Antibody Fv variants against a streptococcal sensory transduction regulator

The target is a sensory transduction regulator from Streptococcus: MDQINEKFQQFLSGKNFVLKKQGTDHSWIYQGKLQITEFHMVDFAIQLDKEDKEAIYQIVFTNIAYCRNLKEYSEWVTLINELNVEQAGSYYFCIDNDGKVFLRHIGIVKDDLEQLFRILTSAGEVIRQASQKIEHQFGVTVIL

Starting Fv, with heavy (HC) and light (LC) chains each numbered sequentially: VH: QVQLQESGPGLVKPSETLSLTCTVSGFSVSKDLWHWVRQAPGKGLEWLGVIFFIGKALYNTPFTSRLTISVDTSKNQFSLKLSSVTAADTAVYYCARLPTIKDQHWGQGTLVTVSS VL: EIVLTQSPDFQSVTPKEKVTITCRASQSVRNNLHWYQQKPDQSPKLLIKHADELESGIPSRFSGSGSGTDFTLTINSLEAEDAATYYCQQIYSYPFTFGQGTKLEIK

This is the structural model for those sequences.
């Protein structure tokens, strides 16, 4: 039984918010794109566990920024920490070992699909503001 | 091997539209950013603009009213149109792929002369 | 717009000598500066990326230094094949801009 994912799919259809979806053994994965600015679009994936009453979910936003000069990696980690303290809200920014910046949120959903949707869509402003700070410090070519 | 080749008329009359096409082979035009750069005879390099893989273009300030860069994914090409040309637009035009980590790729350049 | 000013505009140089070309930006570009070599009737060739990173296949006699507003391209022992025009380019903000160029000739 997977009533939460069924309700979520109906909810998205009702919002005219169509996502690519793929089932796995334990979850559904929903994929889409979020336009941040006229020239910047990020990818996202929602993983929502298969459950009837409440489910763990996570949302990952990728293609935010890229530390191309790894000599600067420690400066990037410092900026990411500052963003997490001051601007990330209920999300957290990460930078991987290859220098790619992503944003992640983990939550639990019961009935409030509007809140899950709001967390998805509110990430755009969080990413936009962070991208401005990253671009200001490291230049425009680091924004993906 | 990624290769870029400019094509288009070498002579354009004043007040008309200069139109060039860059044909890309060895890489999908929809998966990167593509630049136009020009060089007037005996002069330096001038960056004209870039088209993003989402189909939006950004232009150097003097060209915002006259320049259009577009992409045709079915032909794996991107194009430049410069309207209302004058003799000052006589230049060698280069198309380029300018990634920061991997090798850059430039076309060989095509001279466009603006003359009556 | 970020203006890049190169110095000198022109230099005539004896082979084996050290050559220094400078590029000054009108505002900080951090390390977002590239150096190009262009020979007559050829496309520009990337030499140095991000101020000091030597591009693959470029001879080690070329080096770059600087950050912020002041940048230097150095050729430690000039060879005849290095006669060319050299450009700096900033990739910090749009529109991207080039310096006016420095022409090197062999005496």
């Amino acid at each position: 039984m997977d009533q939460i994912n069924e309700k979520f799919q109906q909810f998205l259809s009702g919002k005219n918010f169509v996502l690519k979806k793929q089932g796995t053994d334990h979850s559904w994965i929903y994929q889409g794109k979020l336009q941040i600015t006229e020239f910047h679009m990020v990818d996202f994936a929602i993983q929502l566990d298969k459950e009837d009453k409440e489910a763990i979910y996570q949302i990952v936003f990728t293609n935010i920024a890229y530390c191309r000069n790894l000599k600067e990696y420690s400066e990037w980690v410092t900026l990411i920490n500052e963003l997490n303290v001051e601007q990330a809200g209920s999300y957290y920014f990460c930078i991987d070992n290859d220098g790619k910046v992503f944003l992640r949120h983990i939550g639990i959903v019961k009935d409030d699909l509007e809140q899950l949707f709001r967390i998805l869509t509110s990430a755009g402003e969080v990413i936009r503001q962070a991208s401005q700070k990253i671009e200001h410090q490291f230049g425009v070519t680091v924004i993906l | 091997q990624v290769q870029l080749q400019e094509s288009g008329p070498g002579l354009v009359k004043p007040s008309e539209t200069l139109s060039l096409t860059c044909t890309v082979s060895g890489f999908s035009v929809s998966k990167d950013l593509w630049h136009w750069v020009r060089q007037a005879p005996g002069k330096g390099l001038e960056w004209l603009g870039v088209i993003f893989f989402i189909g939006k273009a950004l232009y150097n300030t003097p060209f915002t009213s006259r320049l259009t860069i577009s992409v045709d994914t079915s032909k794996n090409q991107f194009s430049l149109k410069l309207s209302s040309v004058t003799a000052a637009d006589t230049a060698v035009y280069y198309c380029a792929r300018l990634p920061t980590i991997k090798d850059q790729h430039w076309g060989q350049g095509t001279l466009v002369t603006v003359s009556s | 717009e970020i203006v890049l000013t190169q110095s000198p505009d022109f230099q005539s140089v004896t082979p084996k000598e050290k050559v220094t070309i400078t590029c000054r930006a009108s505002q900080s570009v951090r390390n977002n500066l590239h150096w190009y070599q262009q020979k007559p009737d050829q496309s520009p060739k990337l030499l140095i990326k991000h101020a000091d990173e030597l591009e693959s296949g470029i001879p080690s006699r070329f080096s770059g230094s600087g950050s912020g507003t002041d940048f230097t391209l150095t050729i430690n022992s000039l060879e005849a094949e290095d006669a060319a025009t050299y450009y700096c380019q900033q990739i910090y903000s749009y529109p991207f801009t080039f310096g006016q160029g420095t022409k090197l000739e062999i005496k």

Every structure and outcome described here is computed, and none comes from a measurement.

1. What does HC F53->P do to the starting design? The calculation strongly favors it. The phenylalanine in CDR-H2 has no steady target contact, whereas proline rests against target L144. Neighboring HC I54 also reaches target Q35 and M41, so proline may shape the loop for a closer fit. HC I101 loses its contact with target R68, and LC I91 with target T141. This variant becomes the template, the design on which further changes are made.

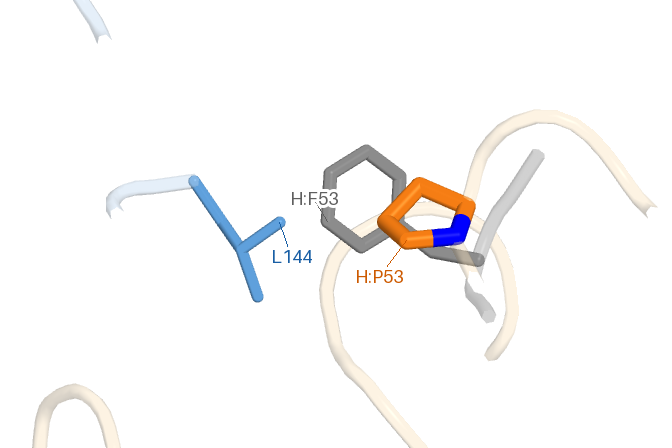
HC F53->P beside target L144, with the old side chain gray, the new one orange and the target blue. These views use one predicted model apiece and draw its polar contacts as dashes; the discussion ignores those that don't recur across predictions.

2. How does LC I91->D fare in CDR-L3? It is predicted to be beneficial. Isoleucine only grazes target V140, while aspartate forms a salt bridge with target R68 and hydrogen-bonds to it through the LC backbone. Pairing that positive charge apparently outweighs losing the HC K56 salt bridge to target E38 and the LC F96 contact with target V140. The change joins the template.

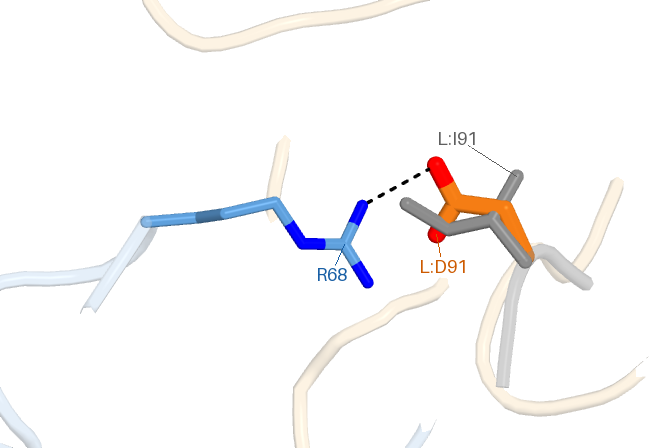
LC I91->D with target R68.

3. What happens when HC P99->H is combined with LC N31->D? The pair is computed to be favorable. In CDR-H3, proline's marginal contact with target R68 gives way to histidine packing against target V142. In CDR-L1, asparagine merely brushes target N69 and E72, but aspartate forms a salt bridge with target K71. HC I101 regains target R68, and LC F96 regains target V140. Packing, charge pairing or both could be responsible. Both changes are kept.

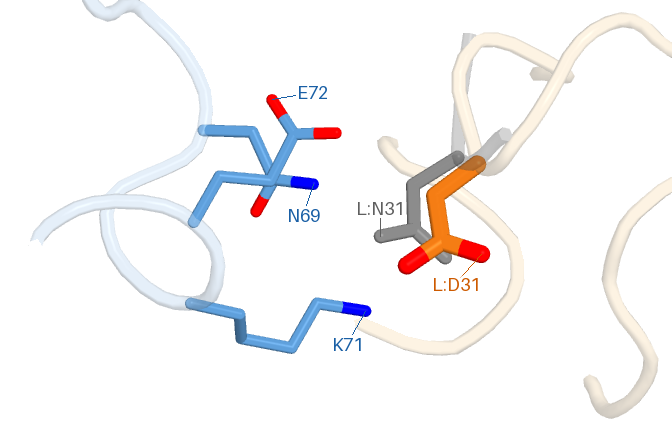
LC N31->D with target N69, K71 and E72.

4. How do LC D52->E and LC S93->I fare together? They are predicted to be neutral. Either acid at LC 52, in CDR-L2, forms a salt bridge with target K71. At LC 93, in CDR-L3, isoleucine scarcely reaches target V140, just like serine, so its extra nonpolar surface seems to go unused. The template is unchanged.

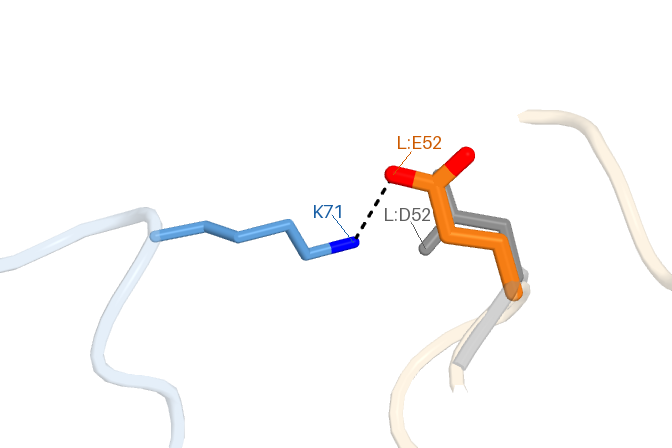
LC D52->E with target K71.

5. What is the effect of LC Y92->F? The calculation shows no clear preference. Both rings at this CDR-L3 position lie against target F138 and G139, and both residues make a backbone-to-backbone hydrogen bond with target V140. None of this needs the tyrosine hydroxyl, which probably explains the tolerance. The template keeps tyrosine.

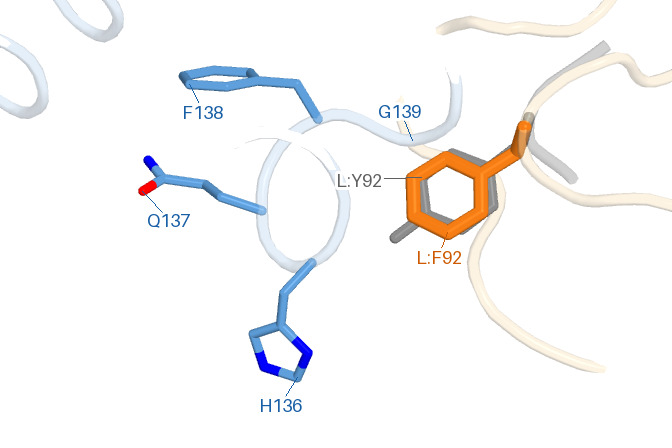
LC Y92->F with target H136, Q137, F138 and G139.

6. What follows from LC R30->F in CDR-L1? It is predicted to be strongly deleterious. Arginine forms salt bridges with E72 and E75 on a target helix, hydrogen-bonds to the backbone of target Q137 and leans on target F138. Phenylalanine offers neither the charge nor the hydrogen-bond donors, a likely cause of the decline. The variant cannot be placed reliably on the target, so its own contacts are unknown. Arginine stays.

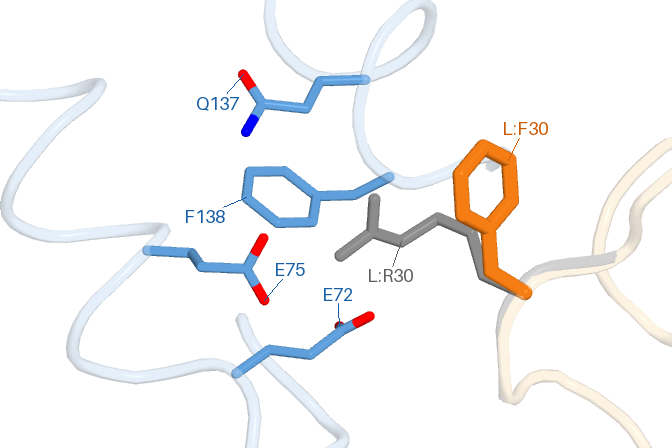
LC R30->F, superimposed on the template's pose, with target E72, E75, Q137 and F138.

7. How does a variant with LC H50->T and LC D91->I compare? It is disfavored by the calculation. Threonine in CDR-L2 preserves histidine's contact with target N69 and its backbone hydrogen bond to target K71. Isoleucine keeps the backbone hydrogen bond to target R68 but loses the salt bridge. New hydrogen bonds link LC N32 to target R68 and LC Y92 to the backbone of target H136. The missing charge is a plausible cause, though this variant cannot separate the changes. Neither is kept.

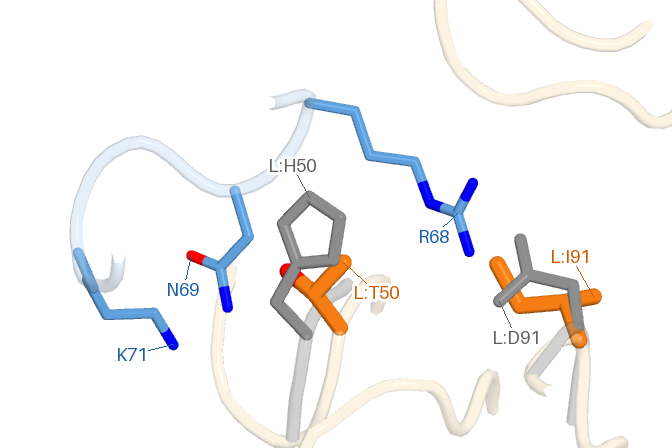
LC H50->T and LC D91->I with target R68, N69 and K71.

8. What does LC D91->I do alone? It is computed to be unfavorable. The salt bridge and backbone hydrogen bond to target R68 disappear, leaving faint contact with target R68 and V140, although LC Y92 again bonds to the backbone of target H136. Removing the aspartate thus carries a cost without any change at LC 50, supporting the inference that target R68 is best met by an acid. The template retains LC D91.

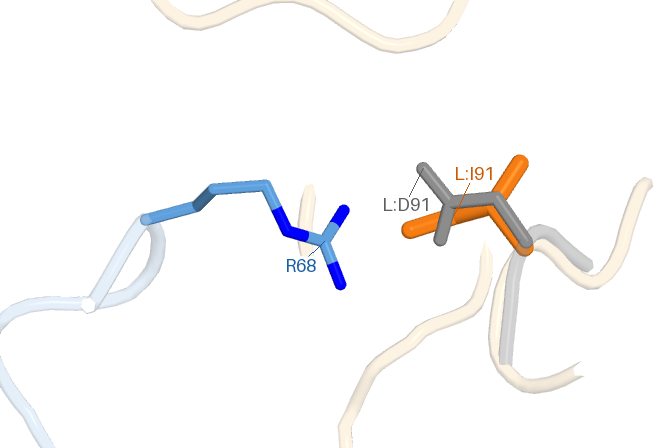
LC D91->I with target R68.

9. How is HC K31->S received in CDR-H1? The predicted effect is neutral. Lysine and serine each only skim target L144, which suggests that length and charge matter little at this edge of the interface. The change is not adopted.

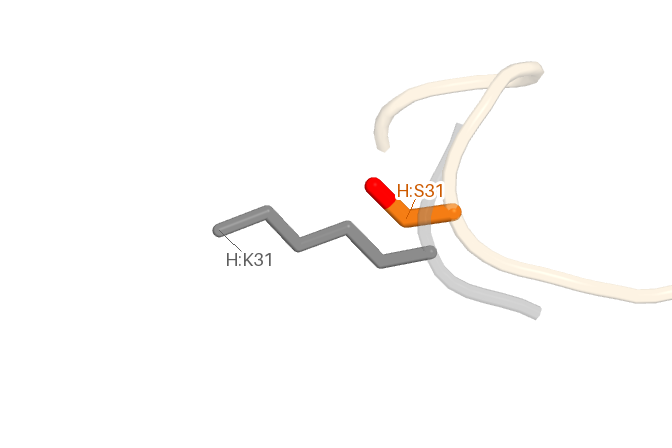
HC K31->S, with no target residue near enough to draw.

10. What comes of HC F52->V in CDR-H2? The calculation disfavors it. Both side chains sit against target F39, so no lost partner explains the result. A small, branched valine may simply cover the target's aromatic ring less well than another ring does. Phenylalanine remains in the template.

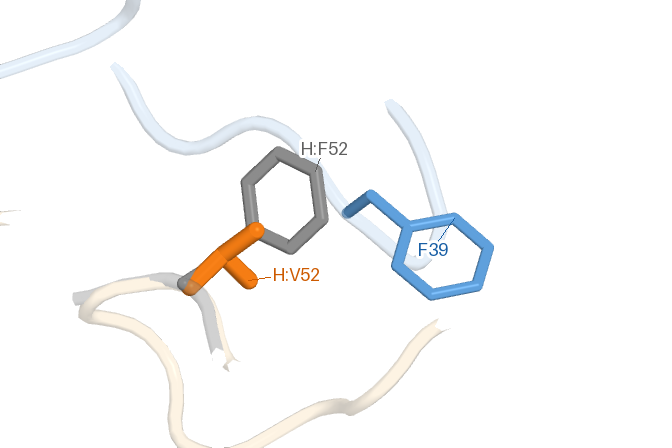
HC F52->V with target F39.

11. What if HC I54->P accompanies LC Y92->A? The combination is computed to be highly unfavorable. Isoleucine in CDR-H2 spans target Q35, F39 and M41, while proline manages only a light touch on M41. Alanine in CDR-L3 retains the backbone hydrogen bond with target V140 but gives up the ring's packing against target F138 and G139. Both chains lose side-chain coverage, and the cost cannot be assigned to either alone. The template stands.

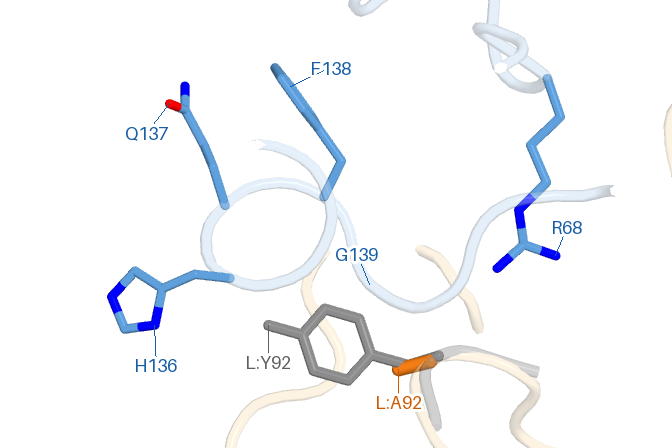
LC Y92->A with target R68, H136, Q137, F138 and G139.

12. How does LC Y94->M affect the design? It is predicted to be deleterious. Methionine still meets target V140, as tyrosine does, but HC I101 loses contact with target V142 and LC F96 with target V140. The rigid ring in CDR-L3 may support the surrounding packing in a way that flexible methionine cannot. Tyrosine is retained.

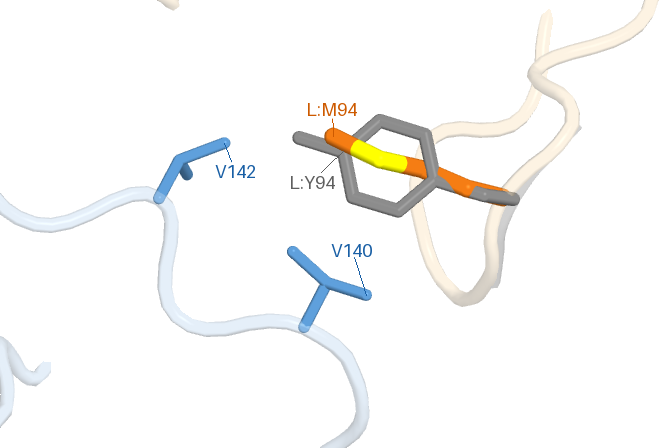
LC Y94->M with target V140 and V142.

13. What does LC D52->E do by itself? It is neither favored nor disfavored by the calculation. The salt bridge with target K71 persists, although the backbone hydrogen bond from LC H50 to that lysine is lost. As in variant 4, the flexible lysine seems to accommodate either length of acid. The template keeps aspartate.

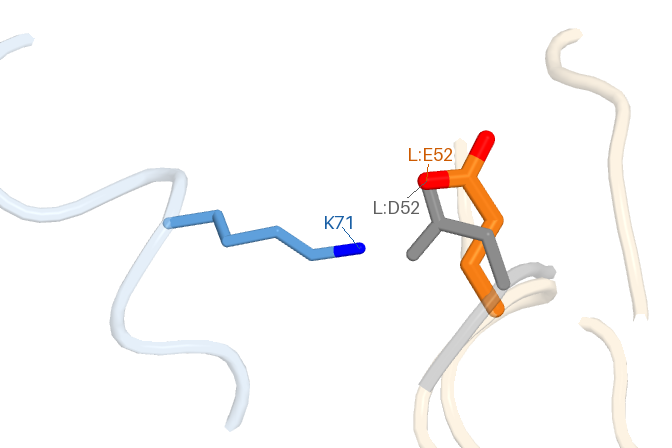
LC D52->E beside target K71.

14. What results from HC K102->H in CDR-H3? This change is predicted to be beneficial. Lysine hardly touches target L144 and histidine has no steady target contact, so the effect is probably indirect. HC H99 gains hydrogen bonds to target R68 and the backbone of target V140, and HC F52 reaches target I143. Meanwhile target R68 loses its packing with HC I101 and its bond to the LC D91 backbone. The loop may settle into a better overall arrangement. This variant becomes the template.

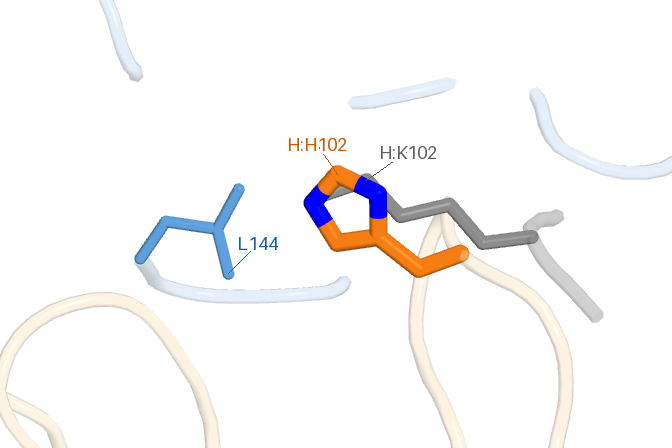
HC K102->H with target L144.

15. How does LC Y92->F fare on this template? It is computed to be neutral. Here tyrosine hydrogen-bonds to the backbone of target H136, and phenylalanine gives that up. Packing against target F138 and G139 survives, as does the backbone bond with target V140, so the hydroxyl appears dispensable even when it has a partner. The template is left as it is.

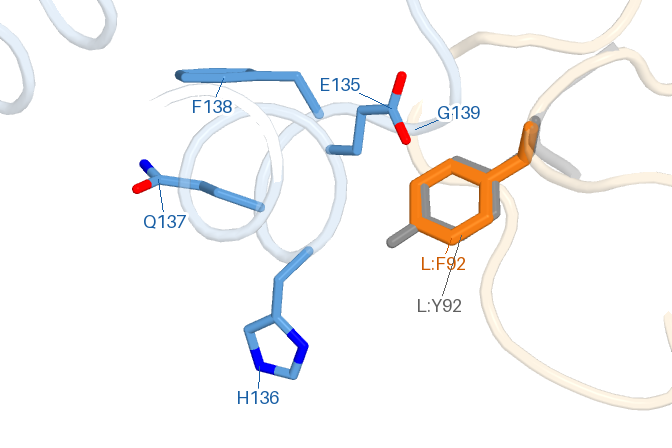
LC Y92->F with target E135, H136, Q137, F138 and G139.

The best design overall is variant 14, which the calculation strongly favors over the start. It carries HC F53->P, HC P99->H, HC K102->H, LC N31->D and LC I91->D.

Its sequence is: VH: QVQLQESGPGLVKPSETLSLTCTVSGFSVSKDLWHWVRQAPGKGLEWLGVIFPIGKALYNTPFTSRLTISVDTSKNQFSLKLSSVTAADTAVYYCARLHTIHDQHWGQGTLVTVSS VL: EIVLTQSPDFQSVTPKEKVTITCRASQSVRDNLHWYQQKPDQSPKLLIKHADELESGIPSRFSGSGSGTDFTLTINSLEAEDAATYYCQQDYSYPFTFGQGTKLEIK

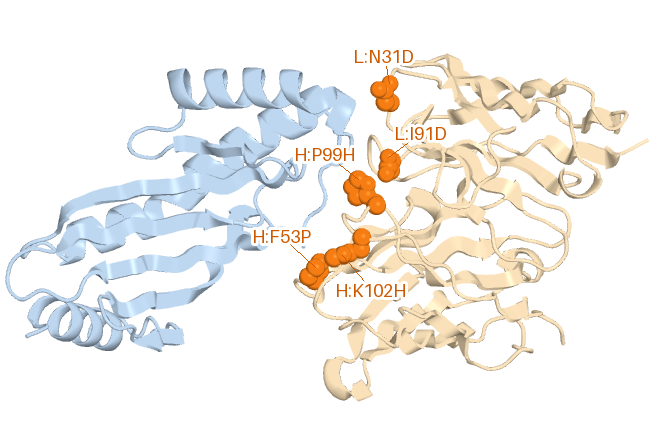
The whole final complex, with the target pale blue, the binder pale orange and side chains that differ from the start as orange spheres.

Against this target, the predictions favor matching the charged stretch from R68 to E75 with opposite charges. That means arginine at LC 30 for target E72 and E75, and aspartate at LC 91 for target R68. Acids at LC 31 and LC 52 meet target K71. Either acid serves at LC 52, while LC D31 is tested only together with HC H99.

They also favor close packing on two other patches. Around target F39 and M41, the preferred CDR-H2 has an aromatic ring at HC 52 and isoleucine at HC 54, with proline between them reaching target L144. Along target F138 to L144, the preferred design has tyrosine or phenylalanine at LC 92 and tyrosine at LC 94, joined by LC F96, HC H99 and HC I101. Histidine at HC 102 seems to help indirectly.

The predictions argue against replacing the charges at LC 30 or LC 91 with nonpolar groups, exchanging the rings at HC 52 or LC 94 for aliphatic side chains, or stripping the packing at HC 54 and LC 92 together. The changes tried at the peripheral positions HC 31 and LC 93 show no predicted gain.